# Substitutions in a nanobody against a bacterial CBS domain-containing protein

The target was a bacterial CBS domain-containing protein: MPKVRDLMTRRVECIGADETLEVAARRLRDLDVGALPVLAPDGDLAGMLTDRDIVIRGIAEGSDARSERVGAIAARPPVTIDPEATIENAIALMEGRRVRRLPVIQEGRLVGILAQADVARYYATYRVGELIAFISQ

The starting nanobody, numbered sequentially along its chain: DVQLQESGGGLVQAGGSLRLSCAASGSITDFIIIGWWRQAPGKEREFVARIINGTQTGLADSVKGRFTISIDSAENTLALQMNRLKPEDTAVYYCFAQNDDRYWGQGTQVTVSS

This is the structural model for those sequences.
Amino acid sequence: MPKVRDLMTRRVECIGADETLEVAARRLRDLDVGALPVLAPDGDLAGMLTDRDIVIRGIAEGSDARSERVGAIAARPPVTIDPEATIENAIALMEGRRVRRLPVIQEGRLVGILAQADVARYYATYRVGELIAFISQ
Amino acid sequence: DVQLQESGGGLVQAGGSLRLSCAASGSITDFIIIGWWRQAPGKEREFVARIINGTQTGLADSVKGRFTISIDSAENTLALQMNRLKPEDTAVYYCFAQNDDRYWGQGTQVTVSS
Repeated sequence: MPKVRDLMTRRVECIGADETLEVAARRLRDLDVGALPVLAPDGDLAGMLTDRDIVIRGIAEGSDARSERVGAIAARPPVTIDPEATIENAIALMEGRRVRRLPVIQEGRLVGILAQADVARYYATYRVGELIAFISQ
Repeated sequence: DVQLQESGGGLVQAGGSLRLSCAASGSITDFIIIGWWRQAPGKEREFVARIINGTQTGLADSVKGRFTISIDSAENTLALQMNRLKPEDTAVYYCFAQNDDRYWGQGTQVTVSS
């Protein structure tokens, strides 16, 4: 039975809290993801930023994307998970908190990120019946 | 186990320039964060500059426009170019790196005389 650490991406792509919304939007587009972990200068996980946050909390509020900062609009606190948690726990957390990406934290340190797509890809490769049940929810 | 070693510190007149370098024992582009912190006597360590995921540069407000941070991939080093130095820039400068652990260098002294 796989754990979060078995499916997570270890080279986590992040965005700095002091970056502009424009830079963040470009990274979301270029990485083809809907959310990025937000880092404080010291490397601590400070929040999550979604493309929806940029639209709703940035653009809709009249912010200039070239000057408004990620840290001003990022969601806090982030929803996180432990690398030793089961994939079943990760699925339940994603569903319950309505998030598709979970930063993986071990002893306060960002050690990875688990996306819904990572879980789906595992089941598509090894457990087709379970994948059908997962994506039909 | 990652080791970080700073060099390039020294004494310089106000308005002058210095270039700090940090050599890493592992691949410098593998860190989520790599950067520079500094500590003046009797003060807390403070952020100066960092690079996230090898590309996202950020600088403290107090050094914007004067300092530049960069990676030299061929040399596997992190650099901090410090221009228009002020006496308040006097501090021990530490190289910092983070992946799933955090690493600090031993520090290099920068002293800016007025």

All structures and binding outcomes here came from prediction rather than experiment.

## Step 1: Asn53 to Asp, Gln98 to Asn

The binder received aspartate in place of Asn53 (CDR2) and asparagine in place of Gln98 (CDR3). Asn53 had hydrogen-bonded to the target's Val12 and Cys14 backbone, and Gln98 to its Gly43 backbone. There was reason to expect much weaker binding. No reliable pose emerged, perhaps because aspartate lacks asparagine's hydrogen-bond donor, though either substitution could have been responsible.

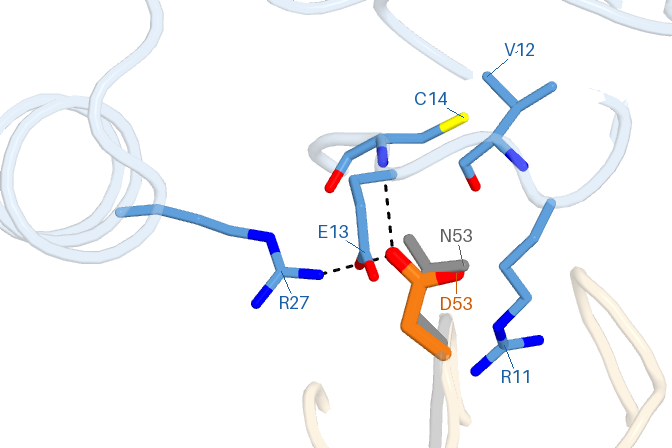
Aspartate (orange) in place of Asn53 (gray), with target residues Val12, Glu13 and Cys14 (blue). Each close-up shows one of several predicted models, with close polar atoms joined by dashes; the text goes by what most predictions agree on, which may be fewer bonds.

## Step 2: Gly58 to Tyr, Asn99 to Met

Tyrosine went in place of Gly58 (CDR2) and methionine in place of Asn99 (CDR3), which had only grazed target Asp18 and Leu110, respectively. The complex was likely far looser than before. Its arrangement was uncertain, and the larger side chains may have lacked room.

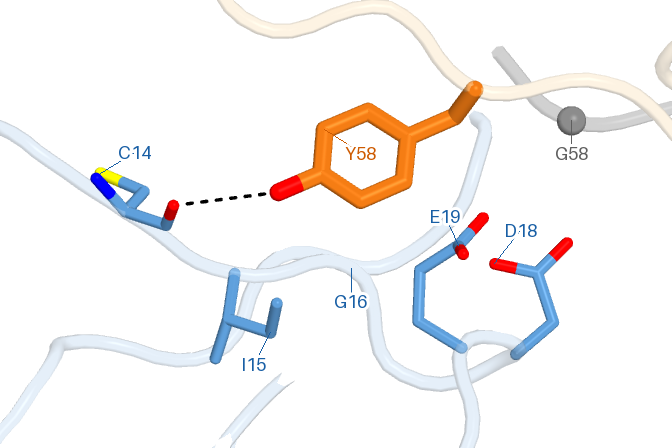
Tyrosine in place of Gly58, with target Gly16, Asp18 and Glu19.

## Step 3: Arg50 to Gly

Glycine in place of Arg50 changed a CDR2 residue that had formed salt bridges with target Asp18 and Glu19. Predicted binding was much worse. No dependable pose remained, suggesting that this charge pairing anchored the binder.

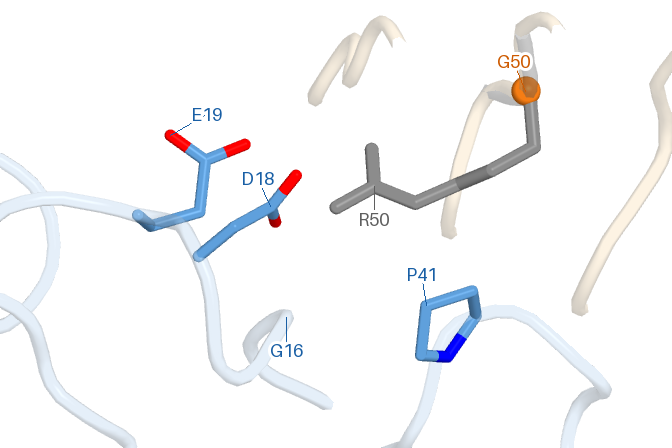
Glycine in place of Arg50, overlaid on the earlier pose, with target Asp18 and Glu19.

## Step 4: Ile33 to Met, Gln98 to Leu

This step put methionine in place of Ile33 (CDR1) and leucine in place of Gln98, both of which had touched target Gly43. The predicted outcome was a large gain in binding, and the variant became the working design.

Met33 reached target Leu39 and Pro41 as well as Gly43, while Leu98 kept its packing without the hydrogen bond. The binder's Arg102 also gained hydrogen bonds to the target's Asp42 and Gly43 backbone. Fuller nonpolar coverage of this loop plausibly helped, although neither substitution was tested alone.

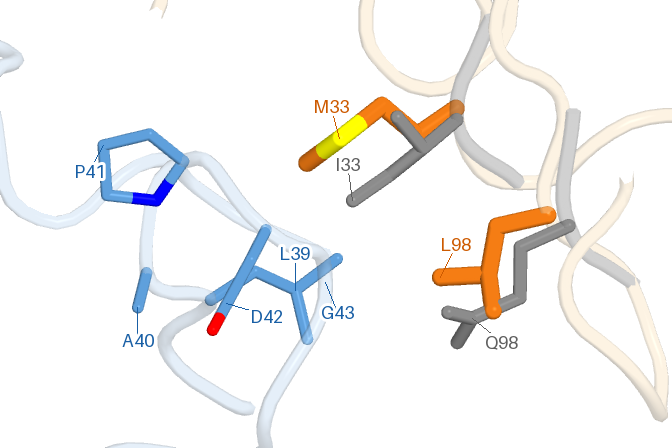
Methionine and leucine in place of Ile33 and Gln98, with target Leu39 through Gly43.

## Step 5: Asn53 to Ser, Phe96 to Leu

Serine went in place of Asn53, which now also hydrogen-bonded to target Arg27, and leucine in place of Phe96 (CDR3), which had rested against target Asp42. Much weaker binding was expected. The binder found no convincing placement, possibly because the smaller side chains fell short of their partners.

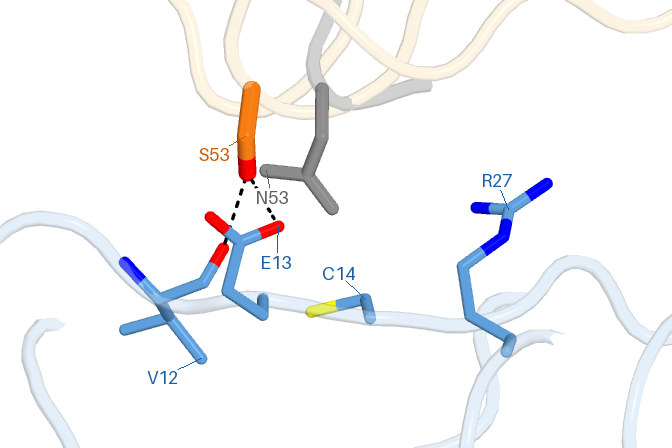
Serine in place of Asn53, with target Val12, Cys14 and Arg27.

## Step 6: Asn53 to Asp, Thr55 to Ser

Aspartate in place of Asn53 was now paired with serine in place of Thr55, a CDR2 residue that had brushed target Arg27. The complex was likely far looser than the working design's. Again the pose was unresolved, and the shared substitution with step 1 cast suspicion on Asp53.

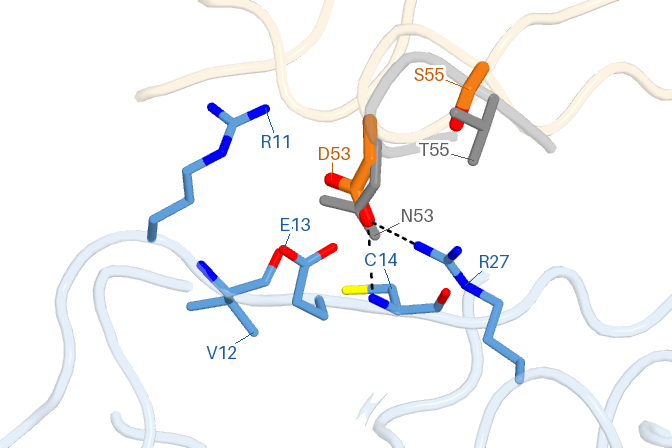
Aspartate and serine in place of Asn53 and Thr55, with target Val12, Cys14 and Arg27.

## Step 7: Arg50 to Tyr

The binder took tyrosine in place of Arg50, the partner of target Asp18 and Glu19. Modelled binding was worse. The binder adopted another pose, with Tyr50 against target Val128 and Ile132, presumably because a neutral ring could not replace the salt bridges.

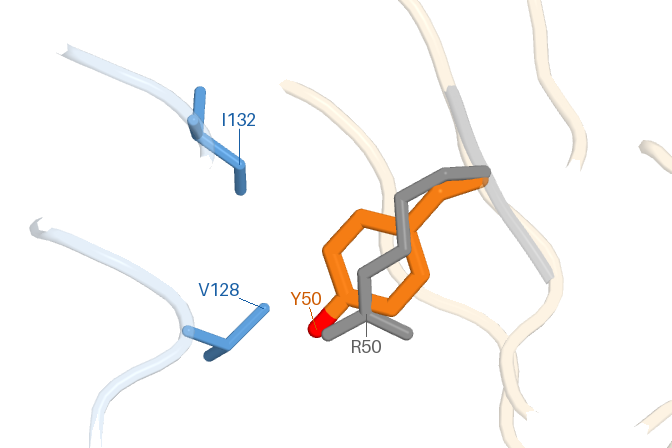
Tyrosine in place of Arg50, with the old binder overlaid on the new pose by target Val128 and Ile132.

## Step 8: Gln56 to Leu, Arg102 to Lys

Leucine went in place of Gln56 (CDR2) and lysine in place of Arg102 (CDR3). Gln56 had hydrogen-bonded to the target's Cys14 and Gly16 backbone and touched Ile15, Glu19 and Arg27; Arg102 had engaged target Asp42 through Asp44. The outcome was a predicted gain in binding, and both substitutions joined the working design.

Leu56 gave up the hydrogen bonds but lay against target Ile15 and Arg27. Lys102 kept the salt bridge to target Asp44 and added one to Asp42. Nonpolar packing, the added charge pairing or both could have explained the gain.

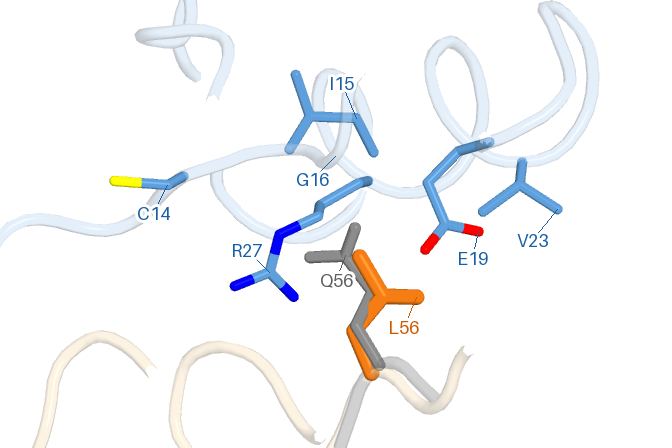
Leucine in place of Gln56, with target Ile15 and Arg27.

## Step 9: Ile52 to Tyr, Asp101 to Glu

This step put tyrosine in place of Ile52 (CDR2), which had packed against target Cys14, and glutamate in place of Asp101 (CDR3), salt-bridged to target Arg109. There was reason to expect much weaker binding. Tyr52 contacted target Gly16 and Leu39 instead, and Glu101 touched Arg109 without the salt bridge. The new contacts apparently did not repay those lost.

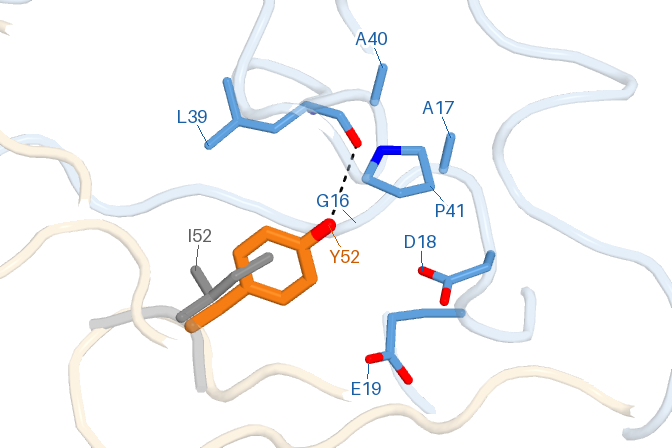
Tyrosine in place of Ile52, with target Gly16 and Leu39.

## Step 10: Thr55 to Ile, Leu98 to Phe

Isoleucine went in place of Thr55, at the edge of target Arg27, and phenylalanine in place of Leu98, which had covered target Gly43. The complex was likely much looser. No pose was trustworthy; the ring may have crowded the target loop, though Ile55 could also have contributed.

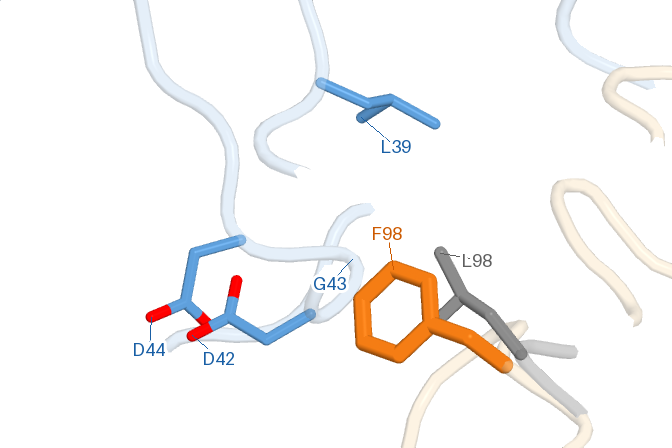
Phenylalanine in place of Leu98, overlaid on the earlier pose, with target Asp42, Gly43 and Asp44.

## Step 11: Ile52 to Arg, Leu56 to Pro

The binder received arginine in place of Ile52 and proline in place of Leu56, which together had covered target Cys14, Ile15 and Arg27. Predicted binding was far worse. The placement became uncertain, perhaps because a charge entered a nonpolar contact or proline distorted CDR2.

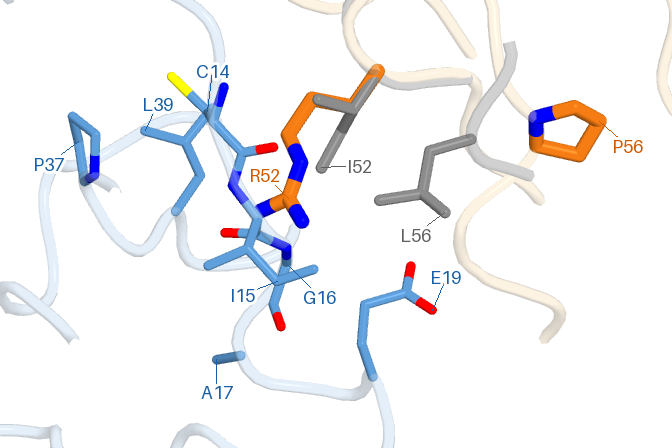
Arginine and proline in place of Ile52 and Leu56, overlaid on the earlier pose, with target Cys14 and Ile15.

## Step 12: Phe96 to Asn, Asp100 to Ser

Asparagine went in place of Phe96, beside target Asp42, and serine in place of Asp100 (CDR3), which had shared a backbone hydrogen bond with target Arg109. The computed outcome was a large loss of binding. Asn96 held no lasting contact, Ser100 only skimmed the target, and binder Met33 lost target Leu39, suggesting a wider loosening.

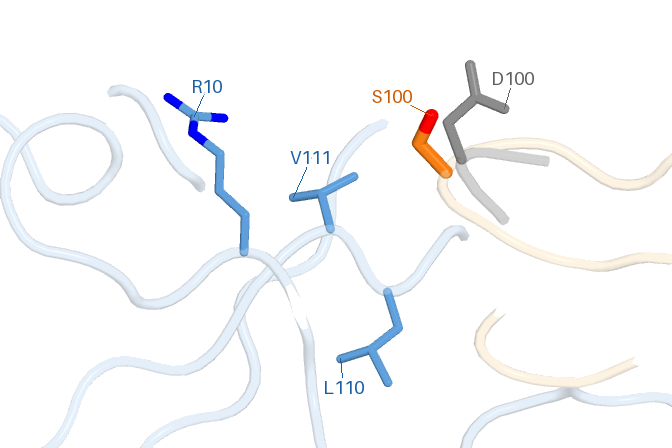
Serine in place of Asp100, with target Arg10, Leu110 and Val111.

## Step 13: Ile52 to Thr, Asp101 to Ser

Threonine in place of Ile52 and serine in place of Asp101 altered the partners of target Cys14 and Arg109. Binding was expected to be much weaker. No clear pose formed, plausibly because nonpolar surface and a salt bridge were removed together.

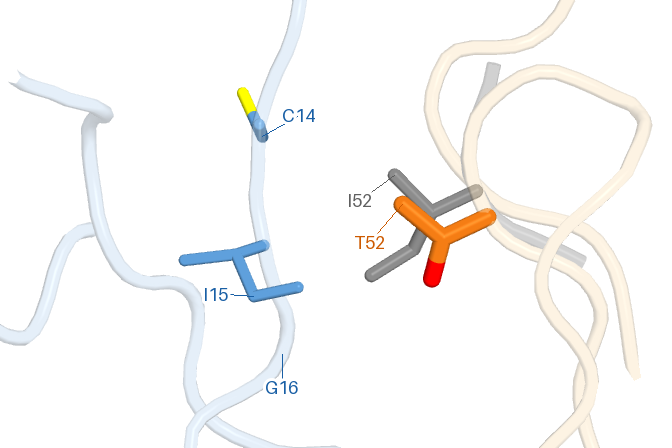
Threonine in place of Ile52, with target Cys14, Ile15 and Gly16.

## Step 14: Ile52 to Ser

Serine in place of Ile52, the neighbor of target Cys14, was tried alone. The complex was likely far looser. The binder shifted, and Ser52 hydrogen-bonded to the target's Ala124 backbone. Since bulkier replacements had also fared poorly, albeit in pairs, isoleucine's shape and nonpolar character both seemed to matter.

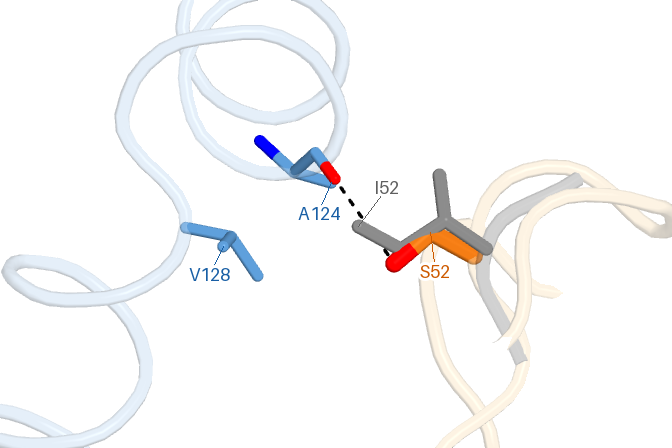
Serine in place of Ile52, with the old binder overlaid on the new pose by target Ala124 and Val128.

## Step 15: Phe96 to Ser, Asp101 to Ala

Serine went in place of Phe96 and alanine in place of Asp101, the partners of target Asp42 and Arg109. Modelled binding was much worse. Neither new residue held the target firmly, and binder Met33, Trp37 and Lys102 each lost a contact, as though their support had gone.

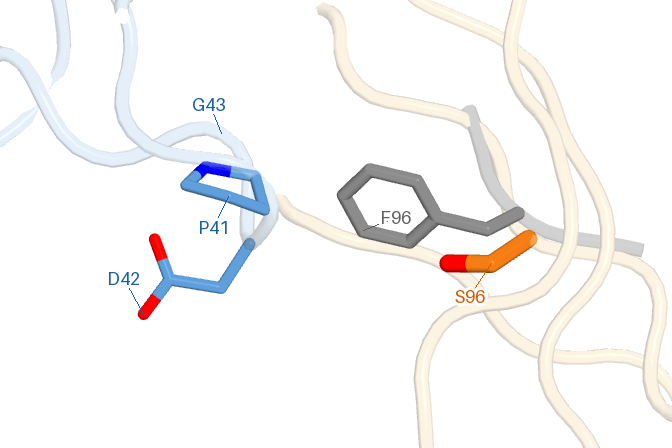
Serine in place of Phe96, with target Pro41, Asp42 and Gly43.

## Step 16: Thr29 to Ile, Arg50 to Ile

Isoleucine went in place of both Thr29 (CDR1), which had shared a backbone hydrogen bond with target Arg11, and Arg50, then salt-bridged to target Glu19. The predicted outcome was a large loss of binding. No credible pose appeared, consistent with a need for positive charge at position 50, though Ile29's part was unknown.

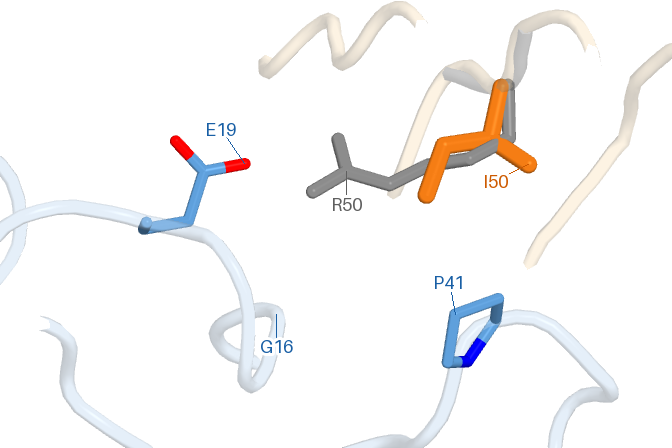
Isoleucine in place of Arg50, overlaid on the earlier pose, with target Gly16, Glu19 and Pro41.

## Step 17: Phe96 to Arg

The binder took arginine in place of Phe96, which had packed against target Asp42. There was reason to expect much weaker binding. Arg96 hydrogen-bonded to that residue's backbone, but binder Met33, Trp37 and Lys102 each lost a contact. The ring probably organized neighboring packing in a way that a complementary charge could not.

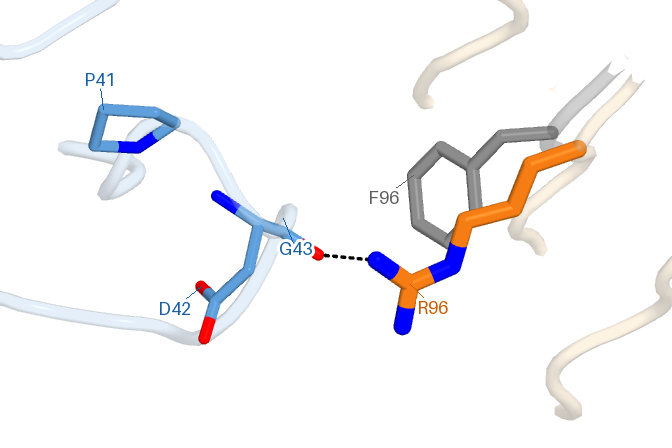
Arginine in place of Phe96, with target Pro41, Asp42 and Gly43.

## Step 18: Gly54 to Ala

Alanine went in place of Gly54, a CDR2 residue without lasting target contact. The complex was likely tighter, and the substitution was kept. Ala54 made no lasting contact either, so contacts did not explain the gain; it may have stiffened the loop.

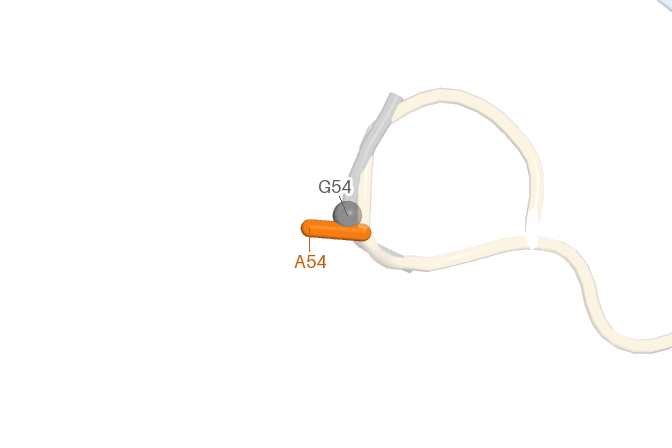
Alanine in place of Gly54, with no target residue close enough to show.

## What the predictions favored

The best design carried Met33, Ala54, Leu56, Leu98 and Lys102, and was predicted to bind far better than the starting nanobody, with a confidently modelled interface.

Its sequence: DVQLQESGGGLVQAGGSLRLSCAASGSITDFIMIGWWRQAPGKEREFVARIINATLTGLADSVKGRFTISIDSAENTLALQMNRLKPEDTAVYYCFALNDDKYWGQGTQVTVSS

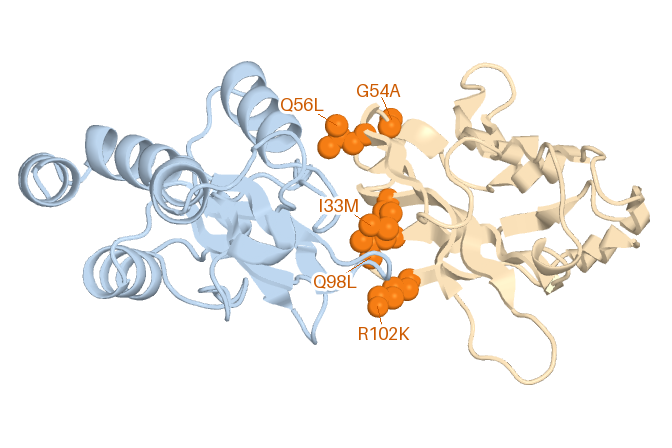
The final complex, with the target pale blue, the binder pale orange and the substituted side chains as orange spheres.

Around the target's Leu39 to Gly43 stretch, the predictions favored nonpolar and aromatic binder residues: Met33, Trp37, Phe47, Phe96 and Leu98. Along target Val12 to Ile15, they favored Asn53's neutral amide for backbone hydrogen bonds, flanked by aliphatic Ile52 and Leu56, with alanine at position 54. They also favored matched charges: binder Arg50 against target Asp18 and Glu19, binder Lys102 against target Asp44, and binder Asp101 against target Arg109, which also shared a backbone hydrogen bond with binder Asp100.

The clearest changes to avoid, each seen in isolation, were removing Arg50's charge, shrinking Ile52 to serine and exchanging Phe96's ring for arginine. Replacing Asn53 or Asp101, or enlarging Leu98, was also disfavored, though only in paired substitutions.